Substitutions in a minibinder against a DUF4258 protein

The surface this binder covers is formed by an N-terminal helix, several strands and nearby loops of a DUF4258 domain-containing protein from Rhodospirillales. The binder is a helical miniprotein of 93 residues. Every structure and effect described here is a computed prediction, untested by experiment.

Target: MTLSLTAHARLTIQERGLALEWIERAIEIPDRIEADPSGPDVWRSFKIIPEAGNRIIRVVHRRDGADILVITAFLDRGAKL

Starting binder: DIEEDFEELLDEYKDELMENGKANEKVIKEVVKKVLKIAKKDKNFSVKIFAKAFNKFLDKKEDELDEFGGKFTNYILGMDLVFKEVEKELKKQ

This is the structural model for those sequences.
């Protein structure tokens, strides 16, 4: 698995204090995953993050074989599993 | 004020960069040209400054960009291609 980030995602992680490990966890072992309507092979992964007060991180990512591009990530206040 | 110039550019192209998950190469090329023109106004310009302006713009337009319909995702993807091309062009200089 090769993980890269958009410039947006890289800055958002820094600005919002998200851990890259949380993003990796959400991609590898999601609590829920669904398709993103932007195009083929784009996904939304959701994971409960105990370190963040059990809030849910949403990670939008695109897959190209073993390559994964993280498009954006945020702690989602309204998300349900 | 290059941040204001970027904001106007970003608003103009918020729906055109990607189509069905694929880059609209003509539009991306057009935006790259306009970004480089704005960048010449500020000798301290960097792609990071432009990327920060983009993140600020996204925060303002969150309700207008349809996250569930994929507009938000496509805009981020399209602008990431613009960032890469701008950085590439600046290195030629």
């Amino acid at each position: 698995m090769t993980l890269s980030l958009t410039a947006h995602a890289r800055l958002t992680i820094q600005e919002r204090g998200l851990a890259l490990e949380w993003i990796e966890r959400a991609i590898e072992i999601p609590d829920r995953i669904e398709a993103d309507p932007s195009g083929p092979d784009v996904w939304r992964s959701f994971k409960i993050i105990p370190e963040a007060g059990n809030r849910i991180i949403r990670v939008v990512h695109r897959r190209d074989g073993a390559d994964i591009l993280v498009i954006t990530a945020f702690l989602d206040r309204g998300a349900k599993l | 004020d290059i941040e204001e110039d970027f904001e106007e550019l970003l608003d103009e192209y918020k729906d055109e960069l990607m189509e069905n998950g694929k880059a609209n190469e003509k539009v991306i090329k057009e935006v790259v040209k306009k970004v480089l023109k704005i960048a010449k106004k500020d000798k301290n310009f960097s792609v990071k400054i432009f990327a920060k302006a983009f993140n600020k713009f996204l925060d303002k337009k969150e309700d207008e960009l349809d996250e569930f319909g994929g507009k938000f995702t496509n805009y981020i993807l399209g602008m990431d291609l613009v960032f890469k091309e701008v950085e590439k062009e600046l290195k030629k200089q």

At the outset, binder helix 3 lies along the target's helix, from His8 to Arg16. Binder helix 4 spans target Thr6 and Ala7, the strand bearing Ile71, and the loop bearing Asp36 and Ser38. Each step makes substitutions in the current lead, initially the starting binder, and is compared with it.

1. Q: Is predicted binding lower or higher after p.Ala51Gln and p.Asp59Lys?

A: Higher, and this design becomes the current lead. In helix 3, Ala51 only grazes target Leu11, whereas the longer Gln51 rests against target Ala7. Binder Asn55 also gains contact with target Leu11. These gains may outweigh the salt bridge to target Arg16 that disappears with Asp59, though neither substitution can be credited alone.

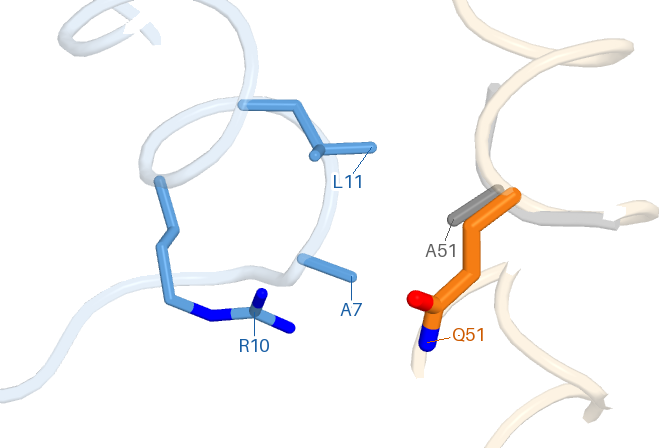
Binder p.Ala51Gln near target Ala7, Arg10 and Leu11, with the old side chain gray, the new one orange and target residues blue. Dashes in these pictures mark polar contacts in a single prediction; the text follows the consensus of the predictions, so the two can differ.

2. Q: Are p.Lys43Pro, p.Phe54Ala and p.Asn55His predicted to be favourable or unfavourable for binding?

A: Neither; they look neutral, and the lead stays. In helix 3, His55 keeps Asn55's hydrogen bond to target His8 and trades the one to Thr12 for one to Glu15. Ala54 gives up only a faint contact, and loop position 43 makes none. Elsewhere, binder Glu67 and Phe68 gain contacts, while Asn74 loses its hydrogen bond to target Ser38.

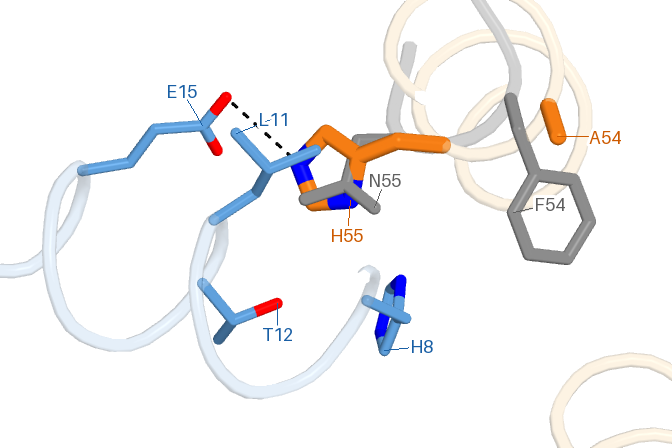
Binder p.Asn55His and p.Phe54Ala with target His8, Leu11, Thr12 and Glu15.

3. Q: How is modelled binding affected by p.Asp1Ser, p.Asn74Phe and p.Met79Leu?

A: Very negatively. Asn74 in helix 4 hydrogen-bonds to the backbone of target Ser38, which a phenyl ring cannot do, and Phe74 hardly reaches that residue. Binder Asn55 also loses target His8, and Gln51 loses Ala7. Positions 1 and 79 make no lasting contact, so Phe74 is the likeliest cause.

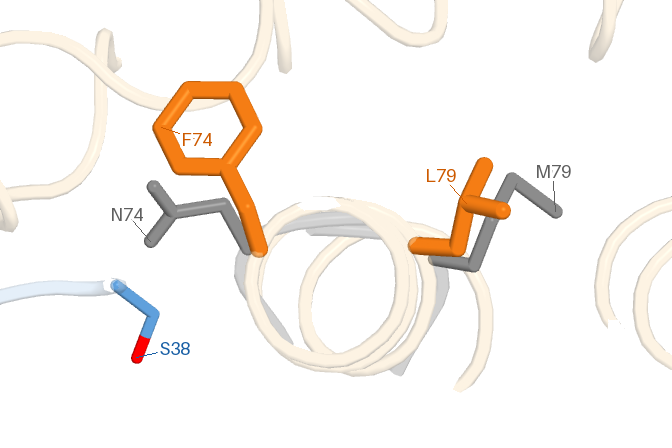
Binder p.Asn74Phe and p.Met79Leu with target Ser38.

4. Q: If the binder carried p.Leu58Asn and p.Thr73Ile, would its predicted binding get stronger?

A: No, it would weaken instead. Ile73 in helix 4 reaches target Val60 but lacks the hydroxyl through which Thr73 bonds to target Asp36. In helix 3, Asn58 adds a hydrogen bond to target His8, yet binder Asn55 loses its own. The new contacts apparently fail to repay the old.

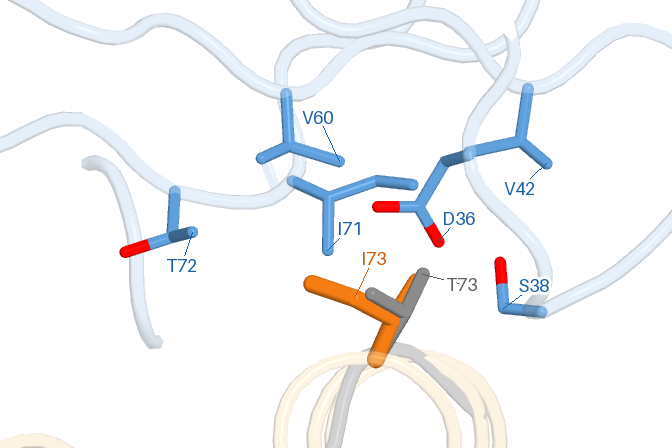
Binder p.Thr73Ile with target Asp36, Ser38, Val42, Val60, Ile71 and Thr72.

5. Q: Is computed binding lower or higher after p.Leu65Trp, p.Gly69Val and p.Asp80Arg?

A: Much lower. Arg80 in helix 4 loses Asp80's hydrogen bond to the backbone of target Ala7 and brings positive charge close to target Arg62, which probably repels it. Trp65 meets target Phe74 as leucine does, and Val69 in the loop reaches target Pro37, but binder Asn74 loses its bond to target Ser38.

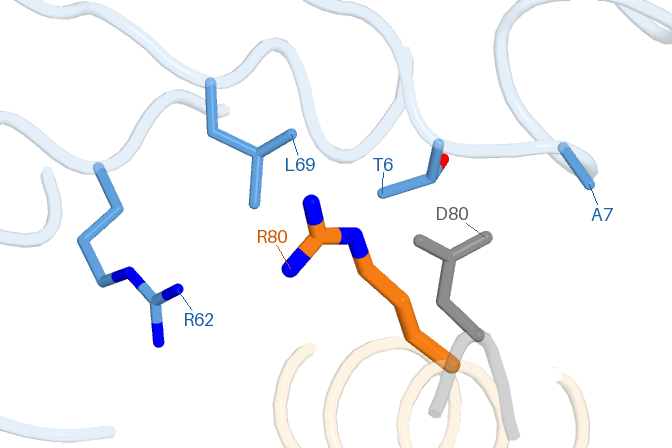
Binder p.Asp80Arg with target Thr6, Ala7, Arg62 and Leu69.

6. Q: Does the model find p.Asn74Met, p.Ile76Val and p.Phe83Thr favourable or unfavourable for binding?

A: Strongly unfavourable. Each loosens a contact of helix 4. Met74 touches target Ser38 without a hydrogen bond, the shorter Val76 no longer reaches target Thr6, and Thr83 only brushes target Ala7, where Phe83 sits firmly. The losses may add up.

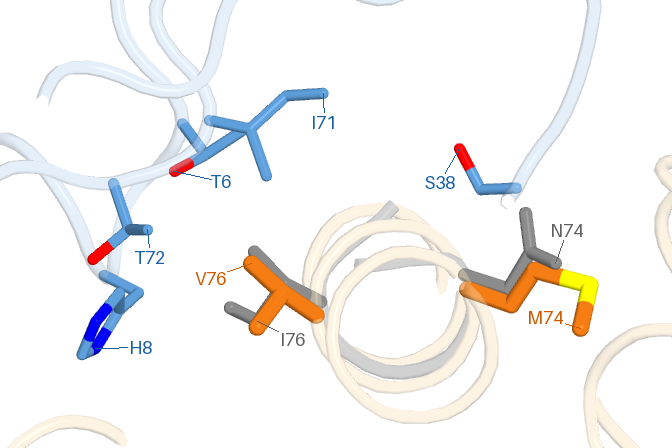
Binder p.Ile76Val and p.Asn74Met with target Thr6, His8, Ser38, Ile71 and Thr72.

7. Q: How do p.Phe6Leu, p.Gln51Ala and p.Asn55Gln affect predicted binding?

A: They don't, really, so the lead is unchanged. Gln55 hydrogen-bonds to target Thr12 and Glu15, where Asn55 bonds to His8 and Thr12. Ala51 gives up target Ala7, and position 6 in helix 1 stays off the interface. Gains and losses may cancel.

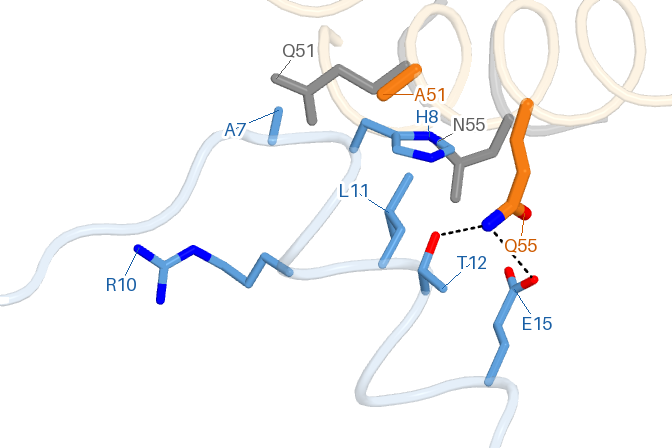
Binder p.Asn55Gln and p.Gln51Ala with target Ala7, His8, Arg10, Leu11, Thr12 and Glu15.

8. Q: With p.Gln51Arg, p.Leu65Ile and p.Asp80Phe, would the binder be expected to bind more strongly?

A: No, it is predicted to fare far worse. The model cannot place this binder reliably, so its contacts are unknown. Phe80 could not supply Asp80's hydrogen bond to target Ala7, but the other substitutions, at positions facing target Ala7 and Phe74, may also matter.

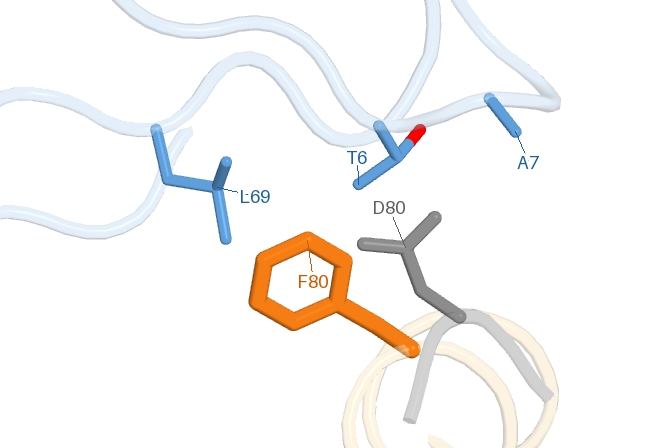
Binder p.Asp80Phe with target Thr6, Ala7 and Leu69.

9. Q: Is predicted binding lower or higher after p.Asn55His, p.Leu58Ile and p.Ile76Leu?

A: Lower. His55 again bonds to target His8 and Glu15, and Ile58 still meets target His8. Leu76 gains target Thr72 but loses Thr6. Since His55 appears in a neutral design in step 2, the altered branching at 58 or 76 is the more plausible cost.

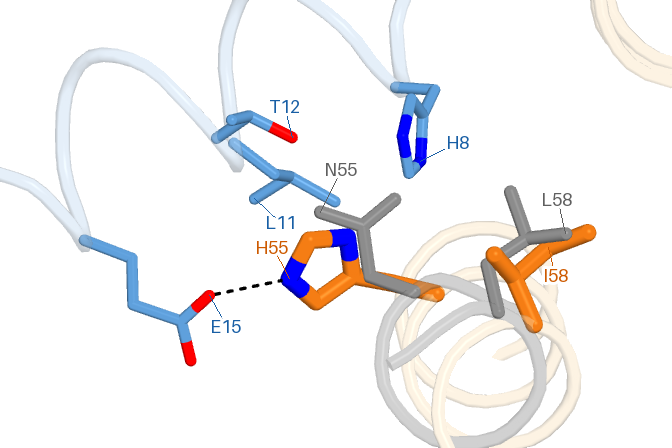
Binder p.Asn55His and p.Leu58Ile with target His8, Leu11, Thr12 and Glu15.

10. Q: Are p.Asn55Gln, p.Asp66Gly and p.Phe83His favourable or unfavourable for modelled binding?

A: Favourable, and all three pass into the current lead. The longer amide of Gln55 keeps the hydrogen bonds to target His8 and Thr12 and adds Glu15, which may explain the gain. His83 retains target Ala7, and binder Phe54 replaces Gln51 against that residue. The design improves even though Gly66 in the loop gives up a salt bridge with target Arg58.

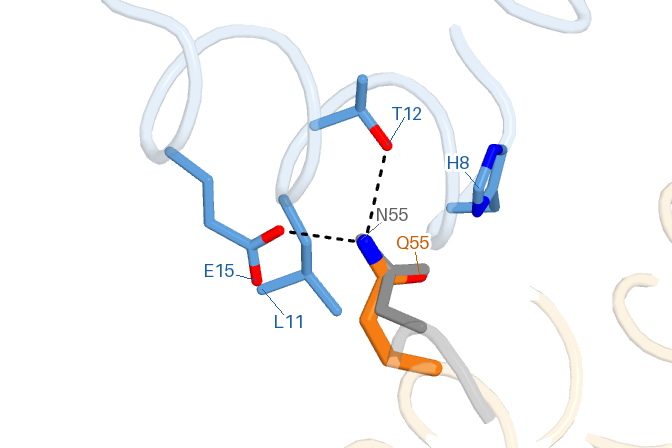
Binder p.Asn55Gln with target His8, Leu11, Thr12 and Glu15.

11. Q: What do p.Phe54Ser, p.Gln55His and p.Leu58Asn do to predicted binding?

A: They reduce it sharply. Ser54 loses target Ala7, Asn58 scarcely meets target His8, and His55 bonds only to target Glu15. Binder Thr73 also loses its bond to target Asp36. Swapping hydrophobic side chains for small polar ones probably unseats helix 3.

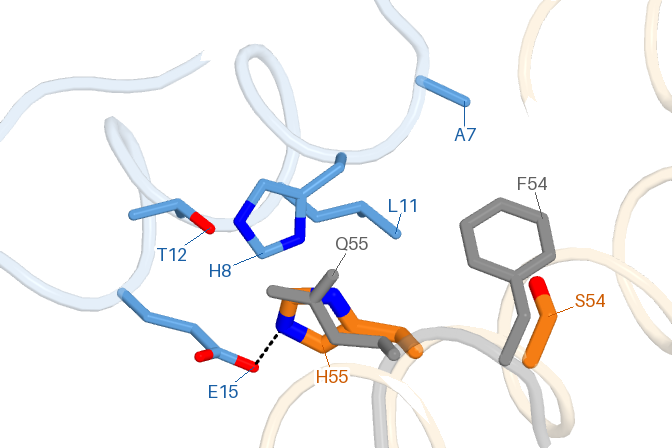
Binder p.Gln55His and p.Phe54Ser with target Ala7, His8, Leu11, Thr12 and Glu15.

12. Q: If the binder carried p.Lys43Pro, p.Gln55His and p.Asp80Gln, would computed binding get stronger?

A: No, it would stay about the same, and the lead stands. His55 keeps the bonds to target His8 and Glu15 while touching Thr12 without one. Gln80 preserves Asp80's contact with target Thr6 and its bond to the Ala7 backbone, so a negative charge seems unnecessary there. Pro43 stays clear of the target.

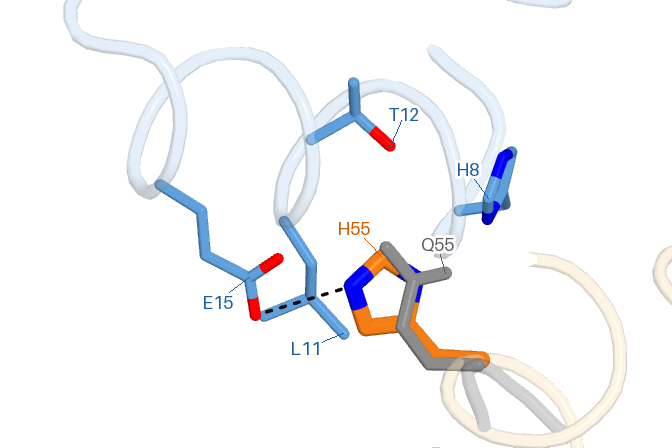
Binder p.Gln55His with target His8, Leu11, Thr12 and Glu15.

13. Q: Is modelled binding lower or higher after p.Phe72Tyr and p.Leu77Phe?

A: Far lower. In helix 4, Leu77 sits against target Ile71, whereas Phe77 lies against target Arg62 and Leu69, suggesting that the ring does not fit leucine's place. Tyr72, like phenylalanine, only skims target His8. Binder Gln55 also loses its bond to target Glu15.

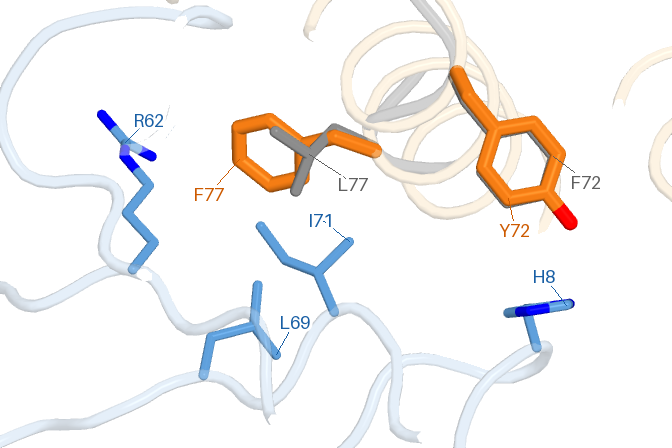
Binder p.Leu77Phe and p.Phe72Tyr with target His8, Arg62, Leu69 and Ile71.

14. Q: Is the combination of p.Glu62Asp, p.Glu67Ser and p.Asp80Leu predicted to be favourable or unfavourable?

A: Very unfavourable, and no trustworthy arrangement of the complex emerges. In the current lead, binder Glu62 in helix 3 pairs with target Arg16, Glu67 in the loop pairs with target Arg58, and Asp80 bonds to target Ala7. Shortening the first acid and removing the others plausibly disrupts these links.

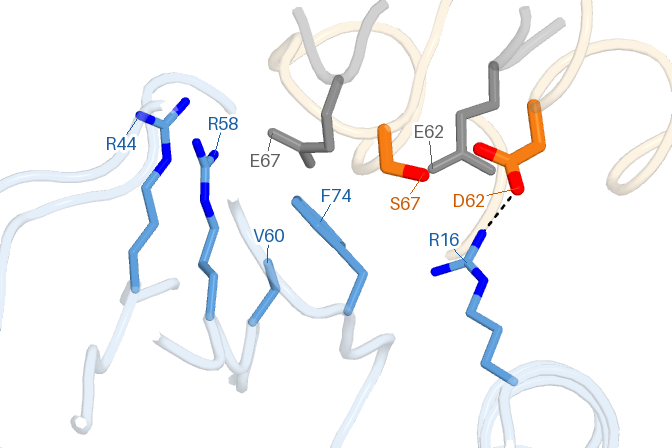
Binder p.Glu67Ser and p.Glu62Asp with target Arg16, Arg44, Arg58, Val60 and Phe74.

15. Q: How is expected binding affected by p.Glu62Lys, p.Glu67Val and p.Ile76Leu?

A: Very negatively. The salt bridges to target Arg16 and Arg58 vanish, and binder Lys59 now lies near the like charge of Arg16. Leu76 again misses target Thr6, and binder Thr73 loses its bond to Asp36. New links, including one from Val67's backbone to target Arg44, apparently cannot compensate.

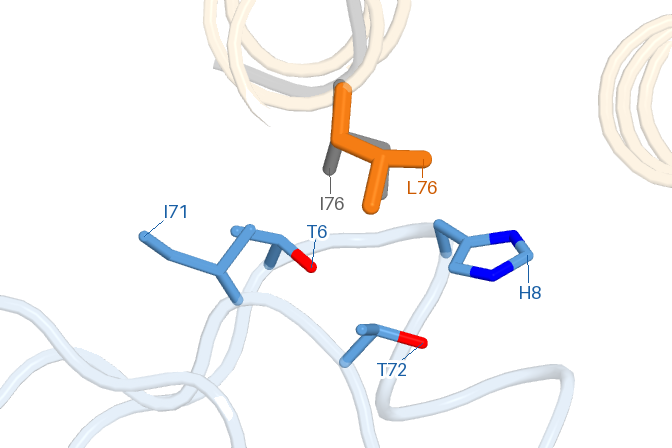
Binder p.Ile76Leu with target Thr6, His8, Ile71 and Thr72.

16. Q: With p.Ala53Ile, p.Gln55His and p.Asp80Gln, would predicted binding get stronger?

A: Yes, it would, and this design becomes the current lead. His55 and Gln80 make the same hydrogen bonds as in step 12, binder Gln51 regains target Ala7, and Phe68 reaches target Val60. The design differs from that of step 12 only in having Ile53 and retaining Lys43. Neither touches the target, so their contacts do not explain the difference.

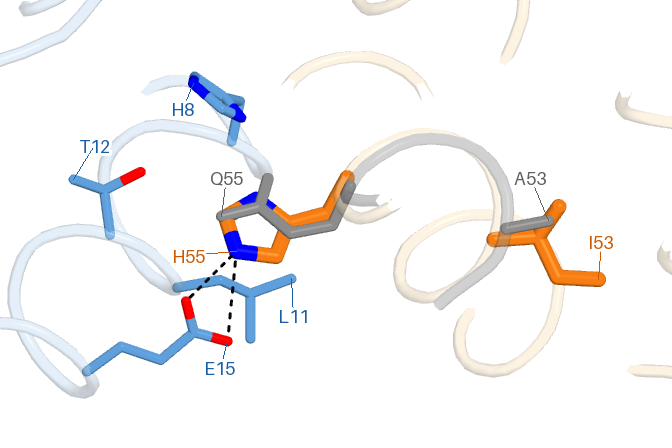
Binder p.Gln55His and p.Ala53Ile with target His8, Leu11, Thr12 and Glu15.

The design from step 16 is the best overall, with a confidently modelled interface and far better predicted binding than the start. It carries p.Ala51Gln, p.Ala53Ile, p.Asn55His, p.Asp59Lys, p.Asp66Gly, p.Asp80Gln and p.Phe83His.

Final binder: DIEEDFEELLDEYKDELMENGKANEKVIKEVVKKVLKIAKKDKNFSVKIFQKIFHKFLKKKEDELGEFGGKFTNYILGMQLVHKEVEKELKKQ

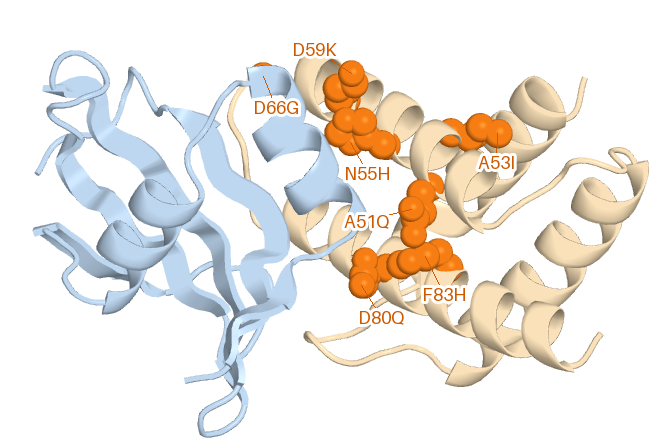
The whole final complex, with the target pale blue, the binder pale orange and side chains that differ from the start as orange spheres.

Because substitutions come in groups, preferences at single positions are inferences. In helix 3, the predictions favour histidine or glutamine at 55, bonding to target His8 and Glu15, with Leu58 against His8 and Gln51 and Phe54 covering Ala7. Charges are complementary in the final model, where binder Lys59 pairs with target Glu15 and binder Glu62 with target Arg16.

In helix 4, they favour polar Thr73 and Asn74 for target Asp36 and Ser38, aliphatic Ile76 and Leu77 over target Ile71, and aspartate or glutamine at 80 for the backbone of target Ala7. They argue against hydrophobic replacements at binder positions 73, 74 and 80, arginine at 80, a ring at 77, leucine or valine at 76, asparagine at 58, and losing Glu62 and Glu67 together.